# Substitutions in a nanobody against a DUF6950 protein

The target was a DUF6950 domain-containing protein from Burkholderiales.

Target sequence: MTELDDFVNARRAIPFEYFQHDCAHVAADWVKARTGHDALAPLRGEGAPLDGGSLLRALRFVRQAGGGADARASFIAAGEFLLGPARPGLTARRGDVVLARSGAKVGRVSGYSFGICTGAHVVAPGTDRLEFLPITSAEAAWSL

Starting nanobody, numbered sequentially along the chain: EVQLVESGGGLVQAGGSLRLSCVASGITSLSKMTAWYRQPPGNERDWVATIVNDGTFYADSVKGRFTVSRDNAKNTLYLQMNSLEPEDTATYYCWDFRLRIWGQGTLVTVSS

The two are predicted to dock like this:
């Protein structure tokens, strides 16, 4: 899948920036590249969850999607509303969107990050560059 | 085959109110994340309101005037529209994020 390699290489050194280059937006950019559709479109617009670049408003959406569940379940629920039914993370194939359990470099606020399966890894935006997490960190996967 | 069916549209004078309903056909339940959209004559479909579990989100143009709600026992999504303005004239559609289908819509016309 050379499109994924080109996508990753073009973004490898872009620093993390909420609402421009974050785990949700990098994943959504990949979805748009593959399908032509903006997965985050339902969350955009004046008054919508992503309006105004408010991290608290965006996280409120995730909490509401989970209906009072923990962070893992809430992020999975949000992904299911936007991308459709999730598969188990260990079934991820190259090019799938993945929800991954993260470390210090990725997903510092919640402990979870959306990313893209490259095969043996999940790529997600870290502070200074894209980071590669082991595929064993994957909690959920979505085919495109 | 599952269908979403919107109802409750009609002609109303500015300042009036309407309540729209949306149901899914058959035994299928609406999901916990559902939304209302509207398409003004000759324009693109615009987002109006979303309900996700007990949380609600509204477009700025309708906030304070419209209320989205869901009655799980009746499997029905509602949009209560108050203080209607001519700019609210549109065909209103419901959208279920899990079912990923549109209904035929219900026309709301607000006269001045």
């Amino acid at each position: 899948m050379t499109e994924l390699d080109d996508f990753v290489n073009a973004r490898r050194a872009i620093p993390f920036e909420y609402f421009q280059h974050d785990c949700a937006h990098v994943a959504a950019d990949w979805v748009k590249a593959r399908t032509g559709h903006d997965a985050l479109a339902p969350l955009r617009g004046e008054g919508a969850p992503l309006d105004g670049g408010s991290l608290l408003r965006a996280l409120r959406f995730v909490r509401q999607a989970g209906g009072g569940a923990d962070a893992r379940a809430s992020f999975i629920a949000a992904g299911e509303f936007l991308l459709g039914p999730a598969r188990p993370g260990l079934t991820a194939r190259r090019g799938d969107v993945v929800l991954a359990r993260s470390g210090a470099k990725v997903g510092r606020v919640s402990g979870y990050s959306f990313g893209i399966c490259t095969g043996a890894h999940v790529v997600a935006p870290g502070t200074d560059r894209l980071e590669f997490l082991p595929i064993t960190s994957a909690e959920a996967a979505w085919s495109l | 085959e599952v269908q979403l069916v919107e109802s409750g549209g009609g002609l109303v004078q500015a300042g009036g109110s309407l309540r729209l309903s949306c149901v899914a056909s058959g035994i299928t339940s609406l999901s916990k994340m559902t939304a209302w959209y509207r398409q003004p004559p000759g324009n693109e479909r615009d987002w109006v309101a979303t309900i996700v579990n007990d949380g609600t989100f509204y477009a700025d143009s309708v906030k304070g005037r419209f209320t989205v709600s869901r009655d799980n026992a009746k499997n029905t999504l509602y949009l209560q529209m108050n203080s209607l303005e001519p700019e609210d004239t549109a065909t209103y559609y419901c959208w279920d994020f899990r079912l990923r289908i549109w209904g035929q819509g219900t026309l709301v016309t607000v006269s001045s």

All structures and changes in binding were computed, not measured.

## Step 1: V to L at position 52, R to L at position 100

The binder's V52, in CDR2, lay against target F61, Q64 and A65, while R100, in CDR3, hydrogen-bonded to the backbone of target F81 and L82. Against the running best, here the starting design, the pair was predicted to bind far more weakly and was dropped. No reliable complex emerged. Altered branching at 52 or lost hydrogen bonds at 100 could have been responsible.

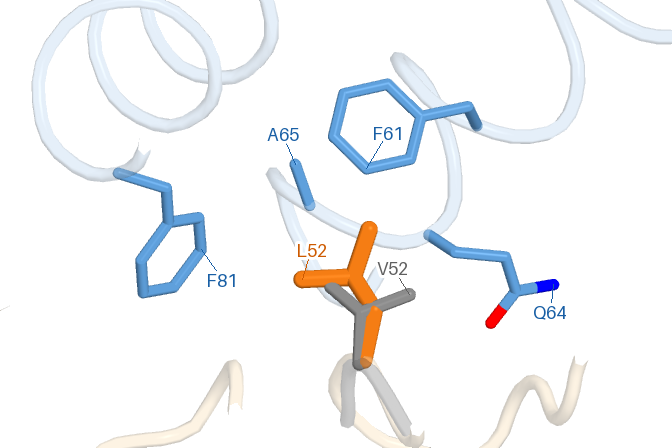
V to L at position 52 is overlaid on the earlier pose, with the old side chain gray, the new one orange, and target F61, Q64, A65 and F81 blue. Dashes in these pictures mark polar contacts in a single prediction; only those that persist from model to model count as bonds in the text.

## Step 2: N to R at position 53

N53, in CDR2, hydrogen-bonded to the backbone of target Q64 and A65 and touched G67. Arginine made a predicted tighter binder, which became the running best. R53 bonded to the backbone of target A65 and rested against that residue. Elsewhere, binder K32 gained contact with target F81, and binder F57 with target R57, suggesting that the loops had settled more closely.

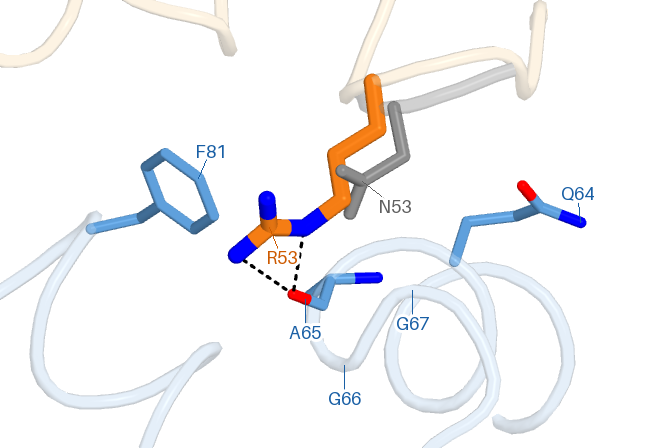
N to R at position 53 is shown with target Q64 to G67 and F81.

## Step 3: V to K at position 52, Y to H at position 58

In CDR2, V52 contacted target F61, Q64 and A65, whereas Y58 only grazed target E46 and G47. Predicted binding heavily favored the running best, which was retained. The variant could not be placed with confidence. A charge beside target F61 was a plausible cause, although the histidine may have contributed.

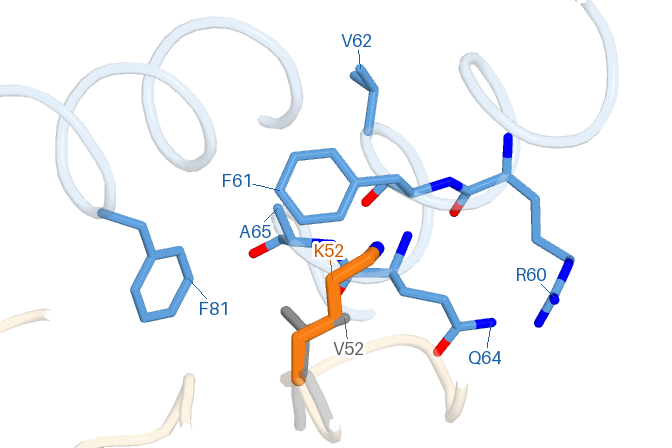
V to K at position 52 is overlaid on the earlier pose near target F61, Q64, A65 and F81.

## Step 4: R to Q at position 53, F to Q at position 57

Binder R53 bonded to target A65, and F57, also in CDR2, nestled against target P49, R57, R60 and F61. Modelled binding was far weaker than for the running best, and neither glutamine was kept. There was no dependable pose. Losing the aromatic ring probably cost nonpolar packing, but its effect was not separated from that of losing arginine.

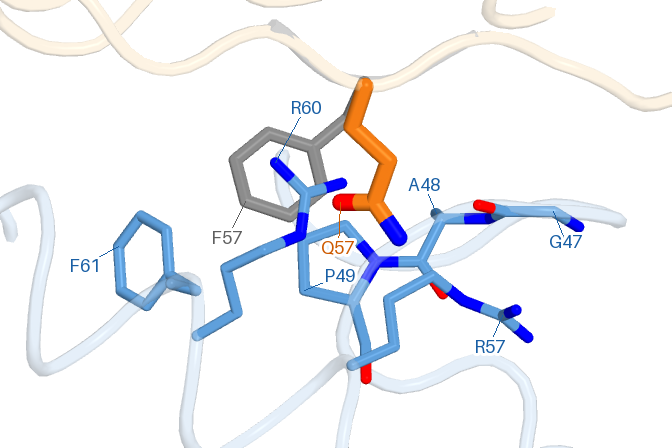
F to Q at position 57 is overlaid on the earlier pose near target P49, R57, R60 and F61.

## Step 5: D to Y at position 54

D54, in CDR2, made only marginal contact with target Q64. Tyrosine was expected to give a much looser binder than the running best and was discarded. Its binding geometry was uncertain, and the slight original contact did not explain the loss.

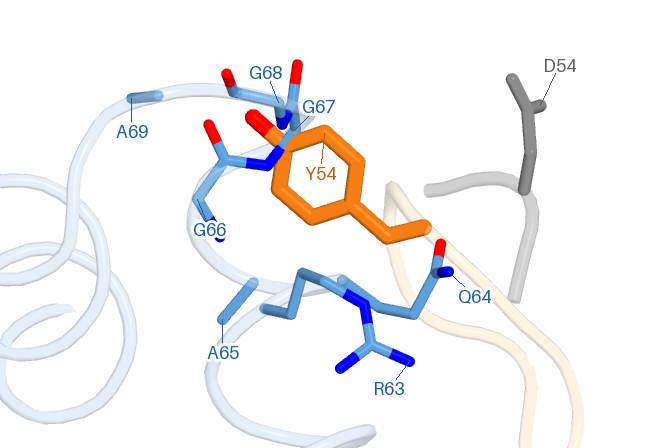
D to Y at position 54 is overlaid on the earlier pose near target R63 to A69.

## Step 6: K to G at position 32, M to L at position 33

In CDR1, K32 touched target F81, and M33 touched target F61 and F81. The predicted advantage went to the variant, which became the running best.

L33 reached target P42 and L82 as well as both phenylalanines, while G32 scarcely met F81. Binder T50 gained a hydrogen bond to the backbone of target P42, and binder F97 reached target A41. Binder R100 met target H37 but lost its bond to L82. Binder V52 left target Q64, and binder K63 no longer sat near the like-charged target R57. Leucine may have fitted the hydrophobic patch better, although neither substitution was tested alone.

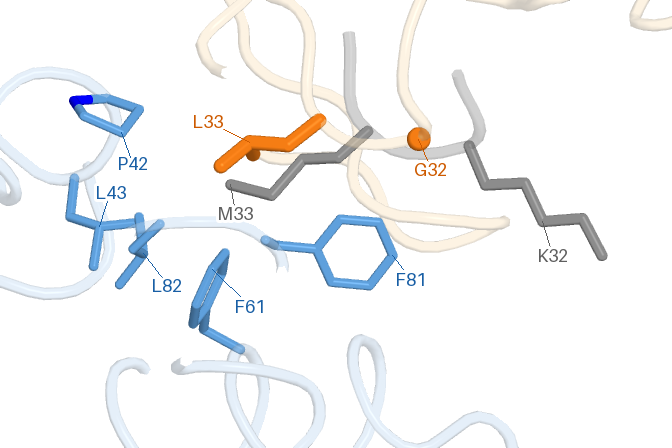
M to L at position 33 and K to G at position 32 are shown with target P42, F61, F81 and L82.

## Step 7: R to W at position 53, A to W at position 59

In CDR2, R53 bonded to target A65 and now also touched F81, while A59 brushed target E46. Computed binding was far weaker, and the running best stood. No convincing complex formed, possibly because one or both bulky rings could not be accommodated.

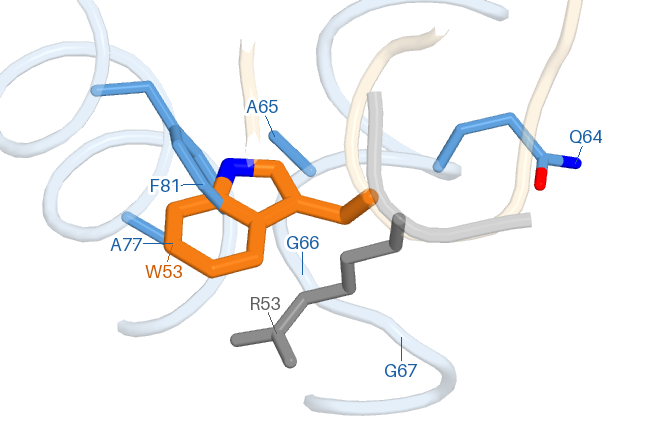
R to W at position 53 is overlaid on the earlier pose near target Q64 to G67, A77 and F81.

## Step 8: G to Y at position 32

Binder G32 lay just within reach of target F81. Tyrosine made a much looser predicted binder than the running best and was rejected. The pose was unreliable. A rigid ring may have crowded target F81, or the loop may have come to depend on glycine's flexibility.

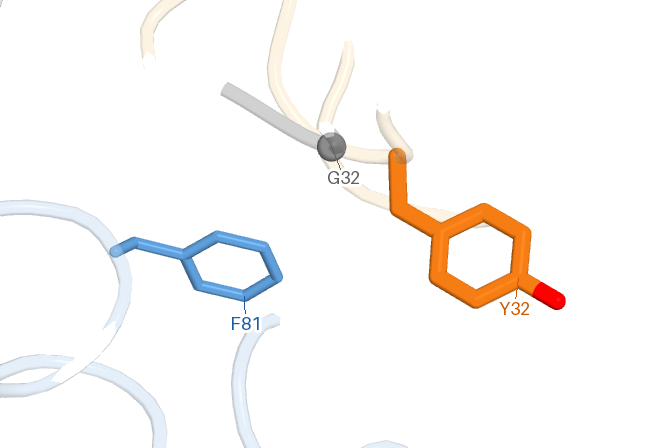
G to Y at position 32 is shown with target F81.

## Step 9: R to Y at position 53, A to K at position 59

Binder R53 engaged target A65 and F81, and binder A59 skirted target E46. The running best held a large predicted advantage and remained. The variant had no trustworthy placement. Any attraction between lysine and target E46 was apparently insufficient, and losing arginine's hydrogen bond may have mattered.

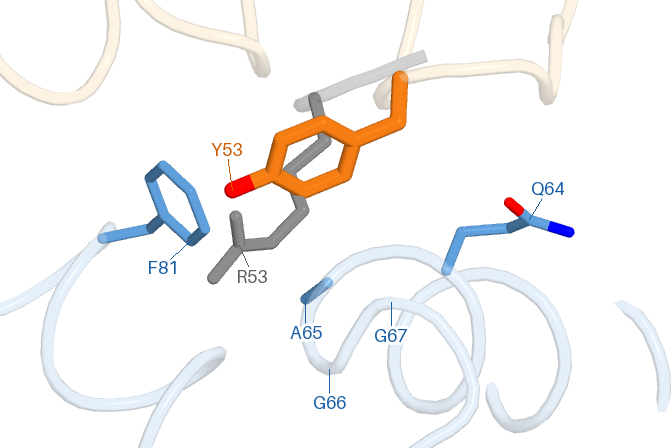
R to Y at position 53 is shown with target Q64 to G67 and F81.

## Step 10: T to S at position 50

T50, in CDR2, hydrogen-bonded to the backbone of target P42. The serine variant was predicted to bind far more weakly than the running best and was set aside. No clear pose was obtained. Because serine retains the hydroxyl, threonine's methyl group may have oriented the bond or supported local packing.

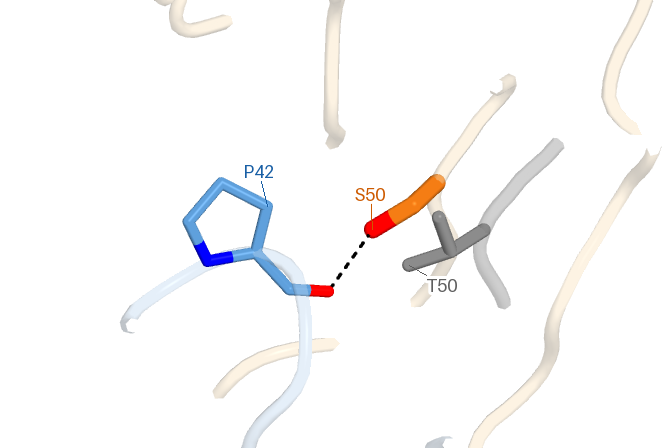
T to S at position 50 is shown with target P42.

## Step 11: G to K at position 32, T to N at position 34

In CDR1, G32 grazed target F81, and T34 had no consistent target contact. The pair was expected to bind much more loosely than the running best and was dropped. The complex was poorly defined. Lysine had been tolerated beside binder M33, so it may have suited L33 less well, although the asparagine could also have contributed.

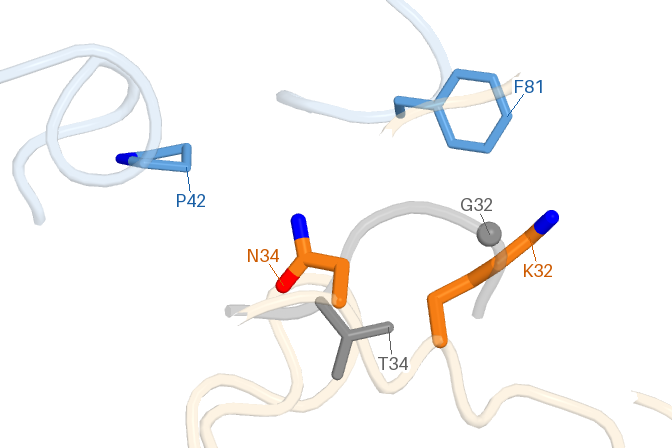
G to K at position 32 and T to N at position 34 are overlaid on the earlier pose near target P42 and F81.

## Step 12: T to N at position 50, R to Y at position 100

Binder T50 bonded to the backbone of target P42, and binder R100 leaned on target H37. Modelled binding strongly favored the running best, which was retained. No secure pose resulted. The earlier sensitivity of position 50 made it a plausible cause, without excluding position 100.

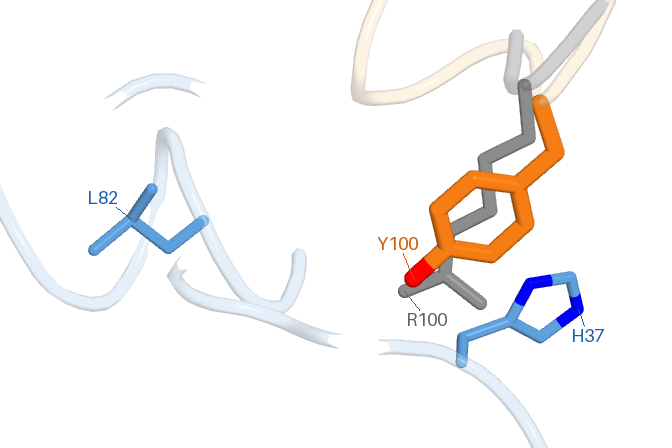
R to Y at position 100 is overlaid on the earlier pose near target H37 and L82.

## Step 13: V to I at position 52, F to P at position 97

Binder V52 contacted target F61, A65 and F81, and F97, in CDR3, covered target A41 and P42. Predicted binding was stronger, and the variant became the running best.

I52 kept valine's contacts and added target Q64, whose backbone also gained a bond from binder R53. P97 only brushed target H37, P42 and F81, and binder L33 lost target P42. Isoleucine, unlike leucine or lysine, preserves valine's beta branching and may have filled the site better. Proline might equally have helped by stiffening CDR3.

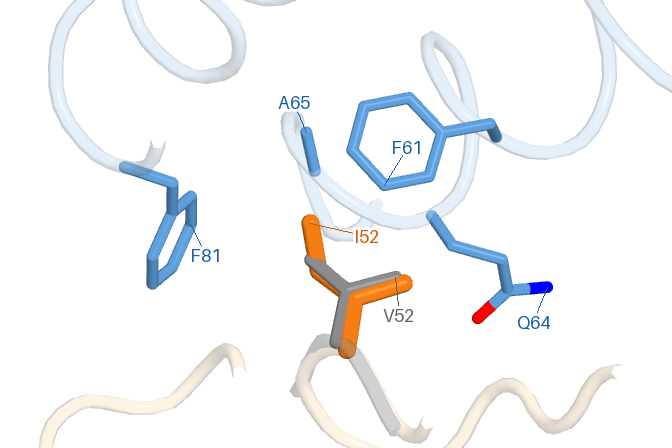
V to I at position 52 is shown with target F61, Q64, A65 and F81.

## Step 14: R to G at position 53, P to W at position 97

Binder R53 bonded to the backbone of target Q64 and A65 and touched F81, while binder P97 lightly met target H37, P42 and F81. The pair gave a much looser predicted binder than the running best and was discarded. Its placement was uncertain. Glycine removed the side chain behind those contacts, and tryptophan may have disturbed CDR3, although phenylalanine had fitted there.

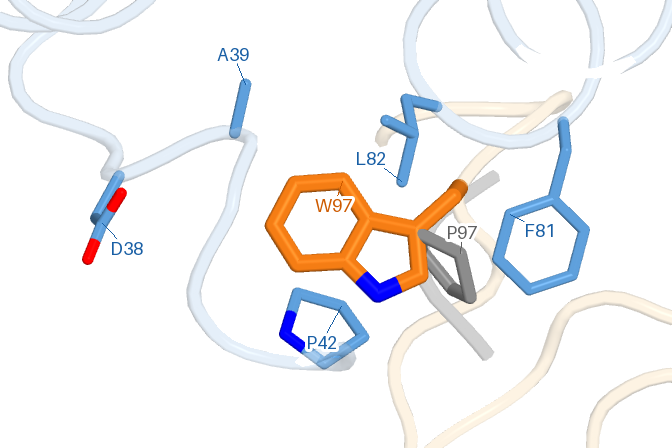
P to W at position 97 is shown with target D38, A39, P42, F81 and L82.

## Step 15: L to E at position 33, R to N at position 53

Binder L33 sat among target F61, F81 and L82, and binder R53 engaged target Q64, A65 and F81. The computed advantage lay with the running best by a wide margin, so it stayed. No reliable complex emerged. Since the starting design had tolerated N53, a carboxylate in the hydrophobic patch was the likelier cause.

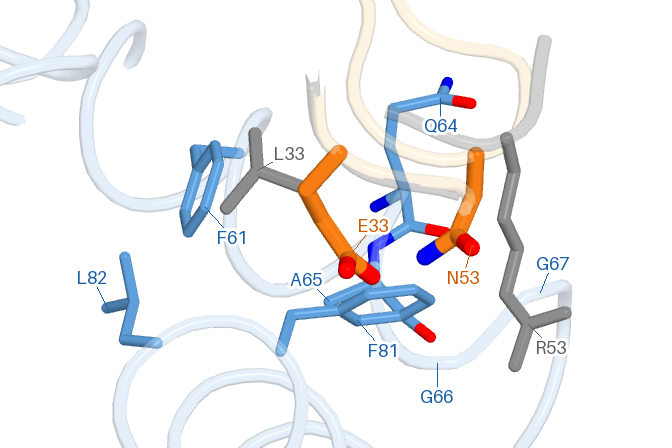
L to E at position 33 and R to N at position 53 are overlaid on the earlier pose near target F61, Q64, A65, F81 and L82.

## Step 16: T to N at position 34, L to A at position 99

Neither T34, in CDR1, nor L99, in CDR3, consistently touched the target. The variant was predicted to bind more strongly and became the running best. The new residues also lacked stable contacts, but binder W95 gained packing against target P42, while binder R53 lost its bond to target Q64. The benefit was presumably indirect and could not be assigned to either substitution. Tolerance of N34 here pointed toward lysine as the problem in step 11.

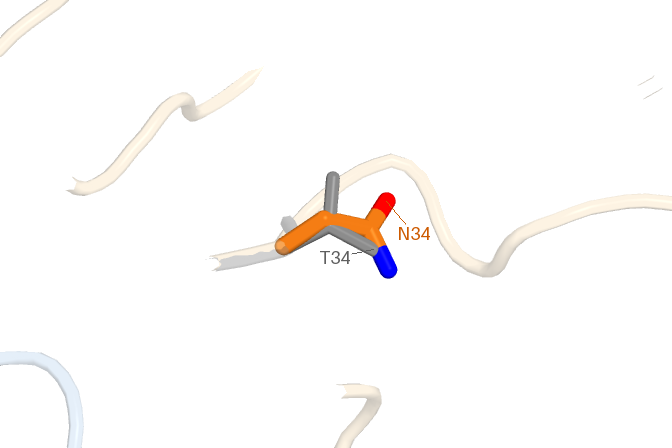
T to N at position 34 is shown, with no target residue close enough to be drawn.

## The combined substitutions

The overall best design carried G32, L33, N34, I52, R53, P97 and A99, from steps 2, 6, 13 and 16. It was predicted to bind far better than the starting design, with a confidently modelled interface.

Final sequence: EVQLVESGGGLVQAGGSLRLSCVASGITSLSGLNAWYRQPPGNERDWVATIIRDGTFYADSVKGRFTVSRDNAKNTLYLQMNSLEPEDTATYYCWDPRARIWGQGTLVTVSS

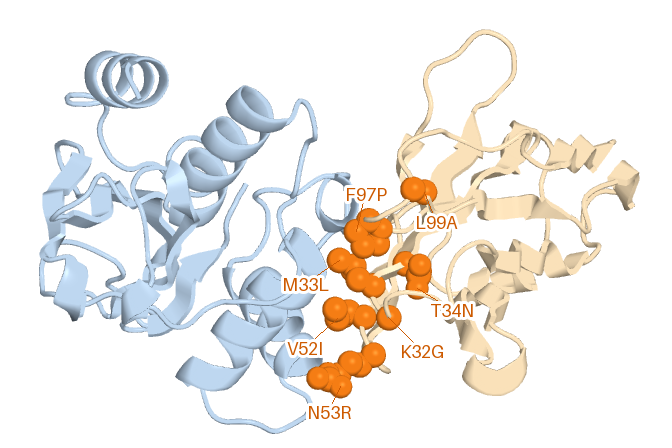
The final complex is shown with the target pale blue, the binder pale orange and the substituted side chains as orange spheres.

## What the predictions favored

The predictions favored aliphatic side chains against target F61 and F81: leucine at binder position 33 and a beta-branched residue, isoleucine in the best design, at 52. Around them, the target's backbone accepted hydrogen bonds, at P42 from binder T50 and at A65 from binder R53. Single substitutions supported threonine over serine at 50, arginine over asparagine at 53, glycine over tyrosine at 32 and aspartate over tyrosine at 54.

Aromatic residues extended the modelled interface, with binder F57 against target P49, R57, R60 and F61, binder W47 against target G45, G47 and A48, and binder W95 against target P42. Binder Y37, G55, T56, D60 and R100 hydrogen-bonded to target A41, Q64, R60, E46 and H37, respectively. None of these binder residues was varied alone.

On the less certain evidence of paired substitutions, the predictions argued against charges at binder positions 33 and 52, aromatic rings or glycine at 53, large residues at 59, and replacement of F57 or R100.